# A nanobody against a Streptomyces DUF732 domain

The surface covered by this nanobody lay on a DUF732 domain-containing protein from Streptomyces. It ran from the target's N-terminal stretch, across a helical face with both acidic and basic side chains, to an adjoining loop.

Target sequence: MDIGAAEKATGIPPEPTVAKRAELLRALAAANPDIVKYENKAVDAARNQCSAVNGGAQRLDWLAAQRFTYKDVTTSEAQGKQINQALKGLGFCKV

Starting nanobody: QVQLVESGGGLVQPGRSLRLSCAASGYTFSRYDMAWYRQAPGKQRELVASILTNGNTNYADSVKGRFTISRDNGKNTVYLQMNSLKPEDTAVYYCNVWFIKYWGQGTQVTVSS

This is the structural model for those sequences.
Amino acid sequence: MDIGAAEKATGIPPEPTVAKRAELLRALAAANPDIVKYENKAVDAARNQCSAVNGGAQRLDWLAAQRFTYKDVTTSEAQGKQINQALKGLGFCKV
Amino acid sequence: QVQLVESGGGLVQPGRSLRLSCAASGYTFSRYDMAWYRQAPGKQRELVASILTNGNTNYADSVKGRFTISRDNGKNTVYLQMNSLKPEDTAVYYCNVWFIKYWGQGTQVTVSS
């Protein structure tokens, strides 16, 4: 199975276009401006979060907080909720 | 092609340890969360441990404190260190990209006197 087919099967969206990437980063920064300090990590974290969203994971807000907490960046569960709402509002997780 | 190959299983006595390895290829390993699952006979497959791309880990309550998931992005490998093994840990263990429903052959772990 190639990586594109595996991503689609698990609900991981493809690399965003330049426009979708900018839109995503703006929405993530609104939830926690520190997470876009590492833009490529933030985009990958959002893509991986979609796997959990589409896979029906429990505690999505907590998981988003864990996923967007790295190095000197800390994301609270409340900010994780905002991130999940942003992903839904953007349709970012649609595959 | 994405390939995930599990190894390190075996037959061990209760209280002993095993280290499972999962060699990944065909994709950019460092960009995806990884997980270990297990399936015992007659039971549904369950999540055992996960490790995010940022290194953060999560464990099922039944293995917390005994099992440790880790990854080596330089070797495209994810590991499961299993200490203080119990008969209840007997299962086929699978690694995977987290939440993917693609399953390889797995590696058998049997804990028995």

Residues are numbered sequentially along each chain, not by an antibody scheme. All structures and effects on binding were computed, so they are informed guesses and not measurements. Each round changed the incumbent, the best design so far, and was compared with it.

## The N-terminal edge and the loop contacts

Round 1 tried Y102F in CDR3, which probably left the binder holding the target just as tightly. Either ring packed on target Met1, suggesting that the hydroxyl added little there. Tyr102 stayed.

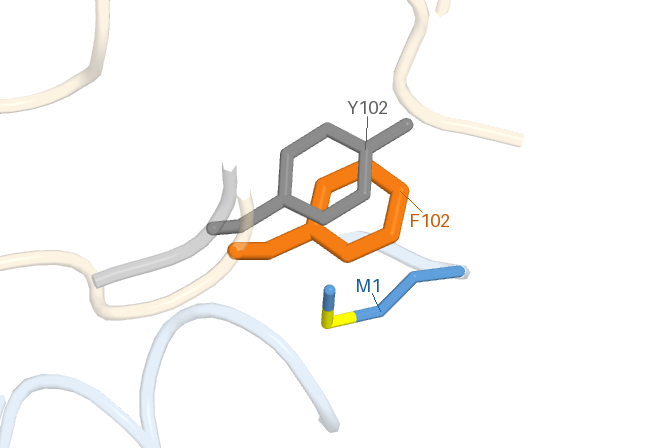
Y102F beside target Met1, with the old side chain gray, the new one orange and target residues blue. Throughout, dashed lines are the polar contacts of just the one model drawn; only those that persist from model to model count as bonds in the text.

Round 2 made N56I in CDR2, a swap expected to come out ahead of the incumbent if tested. Asn56 had hydrogen-bonded to the backbone of target Gln66 and Thr69. Ile56 packed on those residues instead, and binder Asn58 gained a hydrogen bond to Gln66. Nonpolar packing seemed to suit this spot, and the swap was kept.

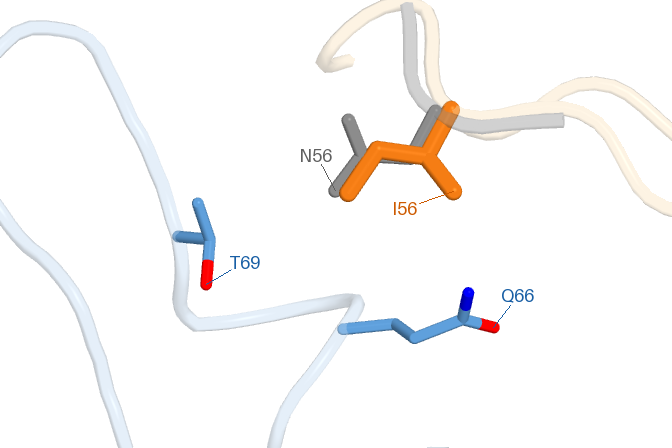
N56I beside target Gln66 and Thr69.

In round 3, D33Y in CDR1 left the predicted hold on the target far looser. Asp33 had formed a salt bridge with target Arg67, packed on Asn48 and made a backbone hydrogen bond to it. The variant could not be placed reliably, plausibly because the negative charge was gone.

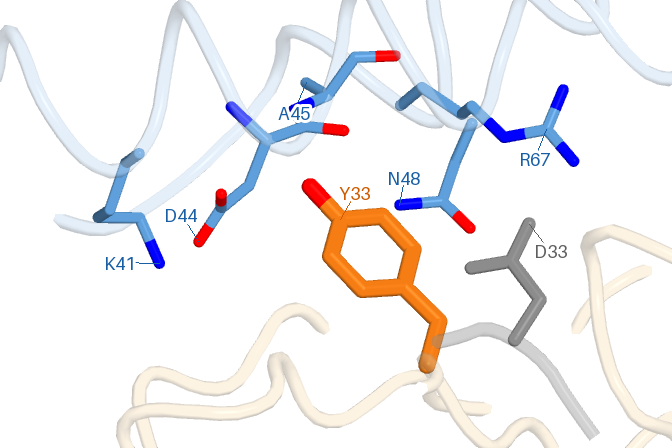
D33Y near target Asp44, Asn48 and Arg67.

Round 4 paired Y27A and Y32T in CDR1, and predicted binding fell below the incumbent's. Tyr27 had packed on target Ile3, while Tyr32 had covered Ile3, Glu7 and Ile12 and hydrogen-bonded to Glu7 and Arg47. Ala27 made no lasting contact, and Thr32 only grazed Ile12 and Asn48. Losing aromatic surface was the likely cost, though neither swap could be blamed separately.

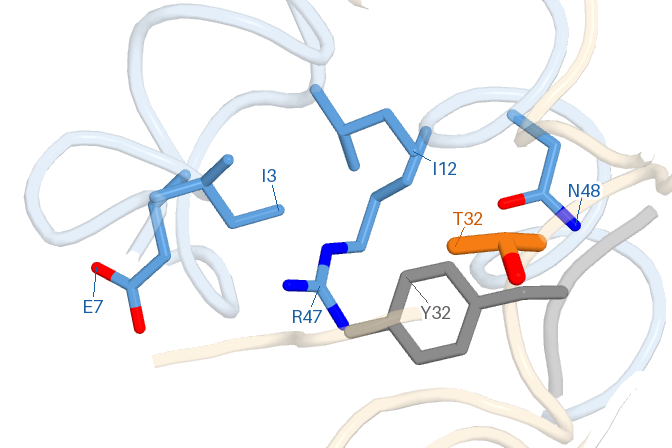
Y32T among target Ile3, Glu7, Ile12, Arg47 and Asn48.

With N54K in CDR2, round 5, the modelled interaction suffered greatly. Like the binder's Asn54, lysine hydrogen-bonded to the backbone of target Gln66 and Thr69, but packing was lost at binder Tyr32, Leu52 and Ile56. A long, positive side chain near target Arg67 may have unsettled the fit.

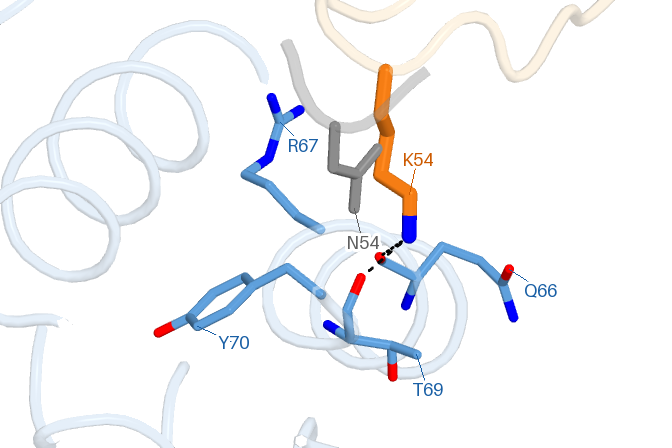
N54K beside target Gln66, Arg67, Thr69 and Tyr70.

Round 6 tried Y102M, which was predicted to be affinity-neutral. Methionine packed on target Met1 as tyrosine had, so this edge apparently did not require a ring. The incumbent stood.

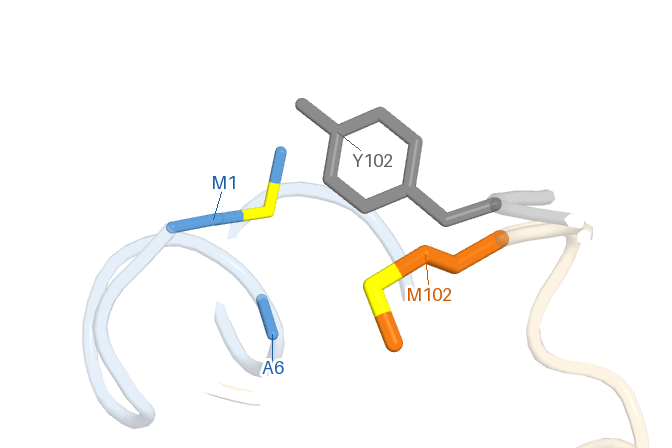
Y102M near target Met1 and Ala6.

Round 7 repeated Y102F, now alongside Ile56, and probably left binding about as tight as before. Phenylalanine lay against target Ala6 instead of Met1, suggesting an accommodating edge. Tyr102 was again retained.

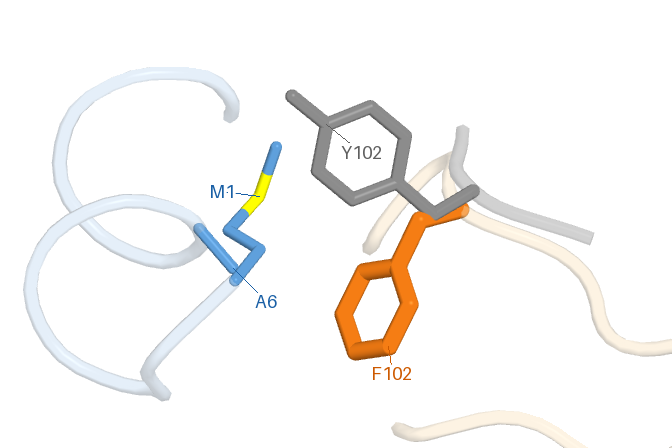
Y102F near target Met1 and Ala6.

Round 8 introduced I56V, expected to finish behind the incumbent in a test. Valine still packed on target Gln66 but no longer reached Thr69. Being nonpolar was apparently not enough, and isoleucine's extra carbon seemed to bridge the gap.

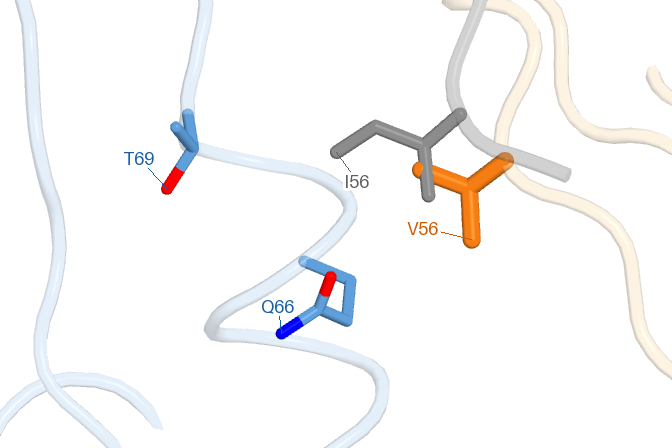
I56V beside target Gln66 and Thr69.

In round 9, D33S loosened the computed hold sharply, and no dependable pose emerged. Serine could not reproduce the salt bridge to target Arg67. Since small and large neutral replacements both fared badly, charge explained position 33 better than size did.

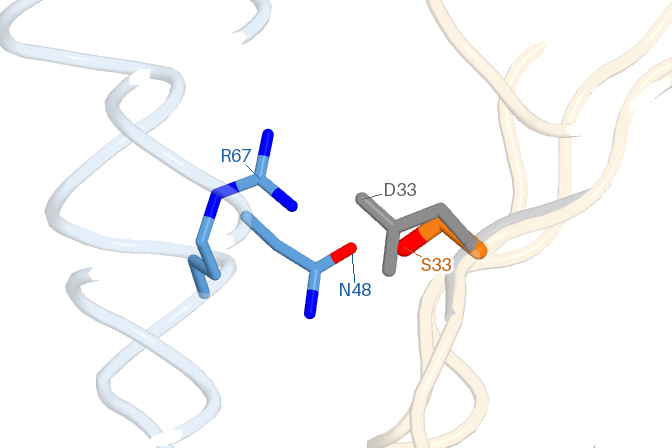
D33S, with the variant laid onto the earlier design's pose, near target Asn48 and Arg67.

## The acidic patch around target Asp44

Round 10 combined R31H in CDR1 with F99L in CDR3, and the variant's predicted binding underperformed the incumbent's. His31 kept the packing on target Asp44 and the backbone hydrogen bond to Asn48, but lost arginine's salt bridges to Glu15 and Asp44. Phe99 had packed on target Ala52 and Ala57, whereas Leu99 only brushed Thr10, Ser51 and Ala52. Either loss could have mattered.

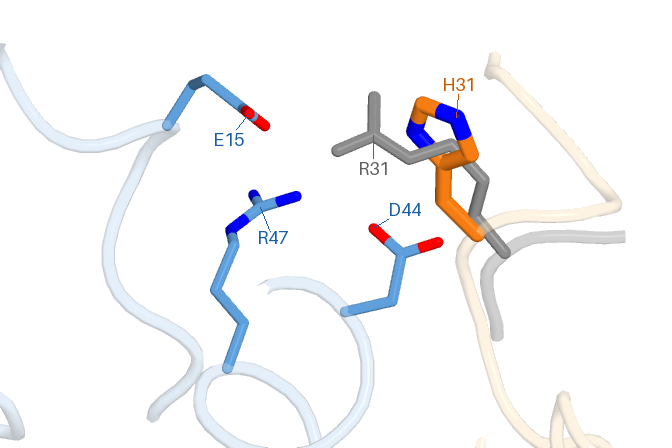
R31H near target Glu15, Asp44 and Arg47.

Round 11 brought T53I in CDR2 and K101G in CDR3, and the modelled interaction benefited. Thr53 had just skimmed target Asn48, while Ile53 packed on Asp44, presumably against its carbon atoms. Lys101 had lacked a stable contact, and Gly101 lightly touched target Ala9. The new packing was a plausible cause, but the credit could not be divided. Both swaps were carried forward.

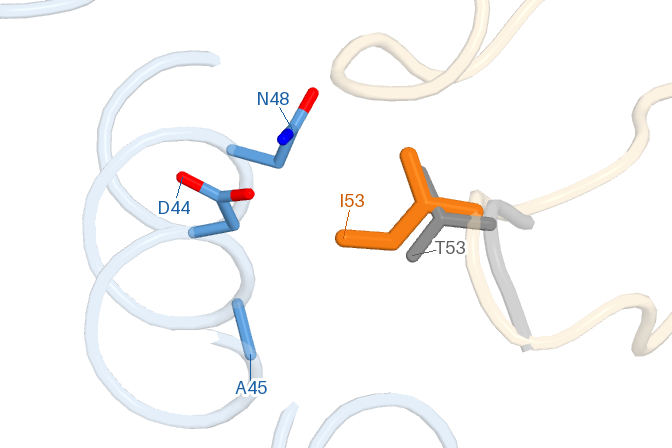
T53I beside target Asp44, Ala45 and Asn48.

Round 12 joined R31H with I53T, a pair predicted to reduce affinity strongly. His31 again lacked the salt bridges to target Glu15 and Asp44, and Thr53 traded packing on Asp44 for faint contact with Lys41 and Asn48. Weakening the grip on Asp44 from both loops may have compounded the cost.

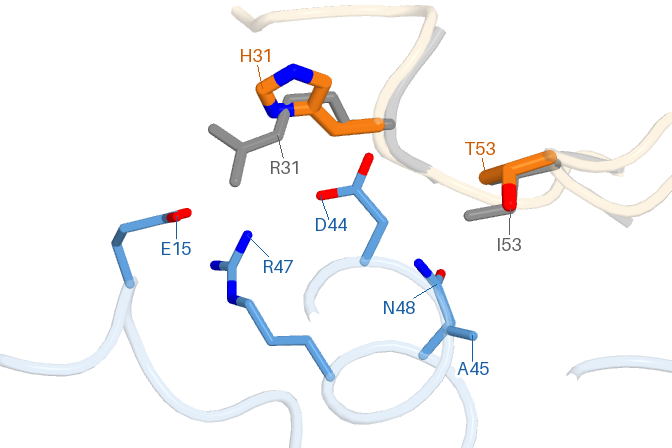
R31H and I53T near target Glu15, Asp44, Arg47 and Asn48.

Round 13 tried R31Q alone, which probably left the binder holding far less tightly. The variant had no trustworthy pose. Glutamine is long and polar but uncharged, so arginine's pairing with target Glu15 and Asp44 appeared to outweigh any repulsion from nearby Arg47.

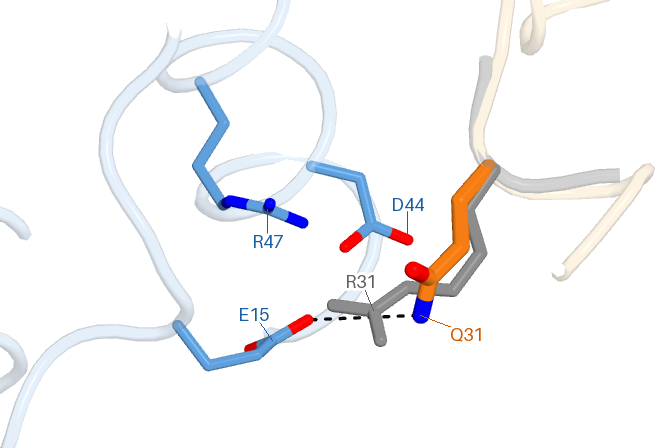
R31Q near target Glu15, Asp44 and Arg47.

## CDR3 beside target Thr10

Round 14 made I100T, which would be expected to beat the incumbent if tested. By then Ile100 was only grazing target Ala9 and Thr10, whereas Thr100 packed on Thr10 and Ile12. The smaller branched side chain may have settled in more closely. It joined the incumbent.

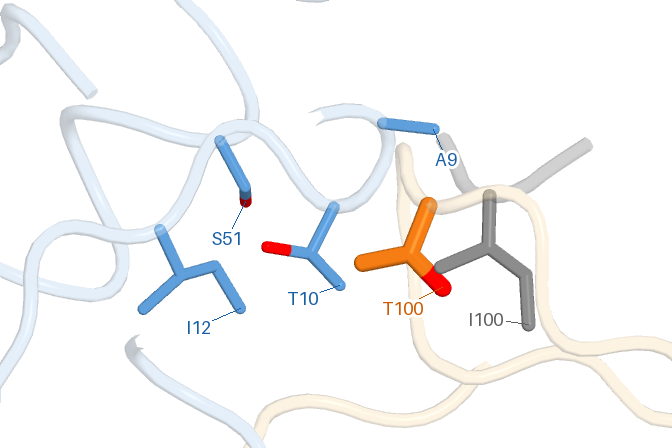
I100T among target Ala9, Thr10, Ile12 and Ser51.

In round 15, I53L with T100R left the predicted hold much looser. Leu53 still packed on target Asp44, but Arg100 gave up Thr10 and Ile12 for glancing contact with Ala9 and Gly55. The pose shifted, adding contacts at binder Val2 and Tyr32 while Phe99 lost target Ala57. Arginine's bulk was the likelier cause, although it was not tried alone.

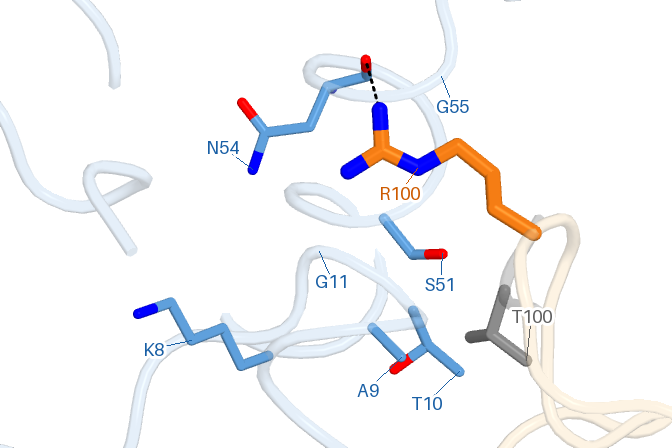
T100R near target Ala9, Thr10 and Gly55.

## CDR1 and CDR2 across the helical face

Round 16 tried Y32L, and predicted binding fell far short of the incumbent's. Tyr32 now packed on target Asp2, Ile3, Ile12 and Arg47, and hydrogen-bonded to Asp2 and Arg47. Leucine merely brushed Ile12 and Asn48. Like threonine earlier, it seemed to lack the reach of a hydroxyl-tipped ring.

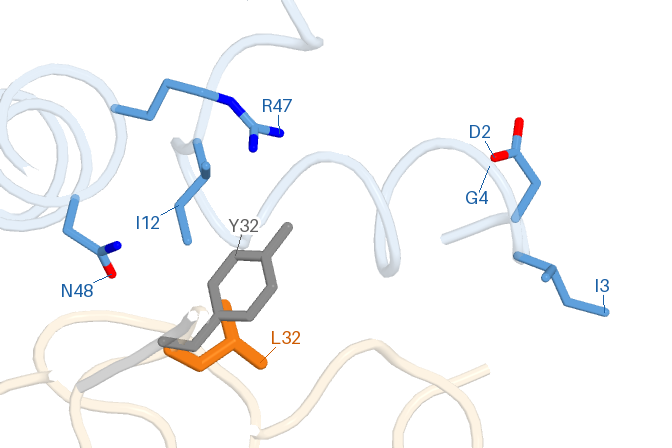
Y32L among target Asp2, Ile3, Ile12, Arg47 and Asn48.

Round 17 paired R31S with I56N, and the computed interaction suffered heavily. Ser31 kept the backbone hydrogen bond to target Asn48 but lost salt bridges that now included Asp2 as well as Glu15 and Asp44. Asn56 exchanged packing on target Gln66 and Thr69 for a hydrogen bond to the Gln66 backbone. Binder Tyr32, Asp33 and Asn58 also lost hydrogen bonds. Both swaps plausibly contributed.

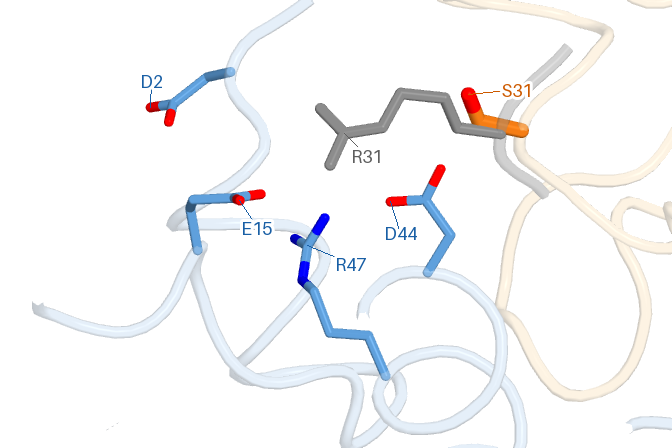
R31S near target Asp2, Glu15, Asp44 and Arg47.

Round 18 combined I53T and I56N, predicted to be affinity-reducing. Thr53 lost the packing on target Asp44 and scarcely met Asn48, while Asn56 again replaced packing with a bond to the Gln66 backbone. Binder Asp33 and Asn58 lost hydrogen bonds too. The polar pair apparently fitted less well than the isoleucines.

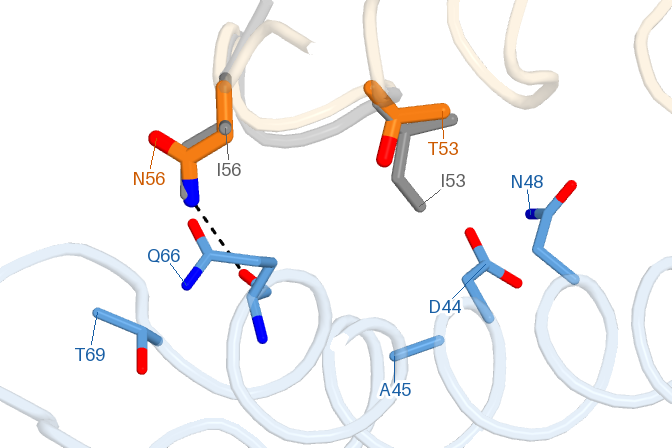
I56N and I53T near target Asp44, Asn48, Gln66 and Thr69.

## What the target wants from a binder

The best design was the incumbent from round 14, carrying T53I, N56I, I100T and K101G. It was predicted to bind far better than the start, with a confidently modelled interface.

Final nanobody: QVQLVESGGGLVQPGRSLRLSCAASGYTFSRYDMAWYRQAPGKQRELVASILINGITNYADSVKGRFTISRDNGKNTVYLQMNSLKPEDTAVYYCNVWFTGYWGQGTQVTVSS

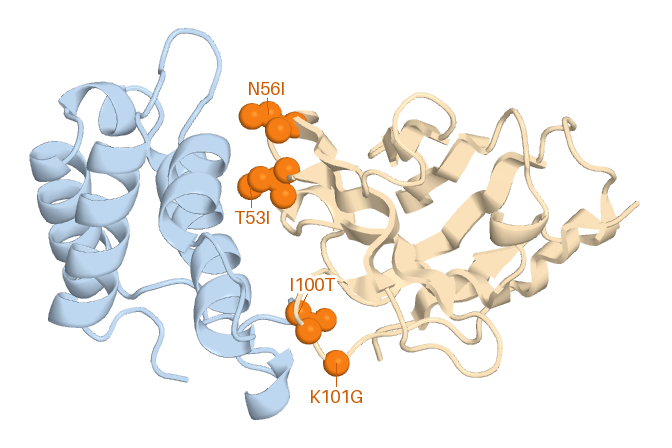
The whole final complex, with the target pale blue, the binder pale orange and side chains that differ from the start as orange spheres.

In CDR1, the predictions favored Arg31 facing target Asp2, Glu15 and Asp44, and Asp33 facing target Arg67. Between them they favored Tyr32, whose ring and hydroxyl suited the mixed surface of target Asp2, Ile3, Ile12 and Arg47.

In CDR2, they favored compact, neutral Asn54 against the target backbone, and Ile56 spanning target Gln66 and Thr69. In CDR3, small Thr100 suited target Thr10 and Ile12, while position 102 tolerated phenylalanine and methionine when tried. Support for Tyr27, Ile53, Phe99 and Gly101 came only from paired swaps, and binder Leu52, Asn58 and Trp98 made contacts but were never varied.

The predictions argued against removing the charge at binder position 31 or 33, losing the ring at 32, shortening Ile56, or placing a long, positive side chain at 54 and probably at 100.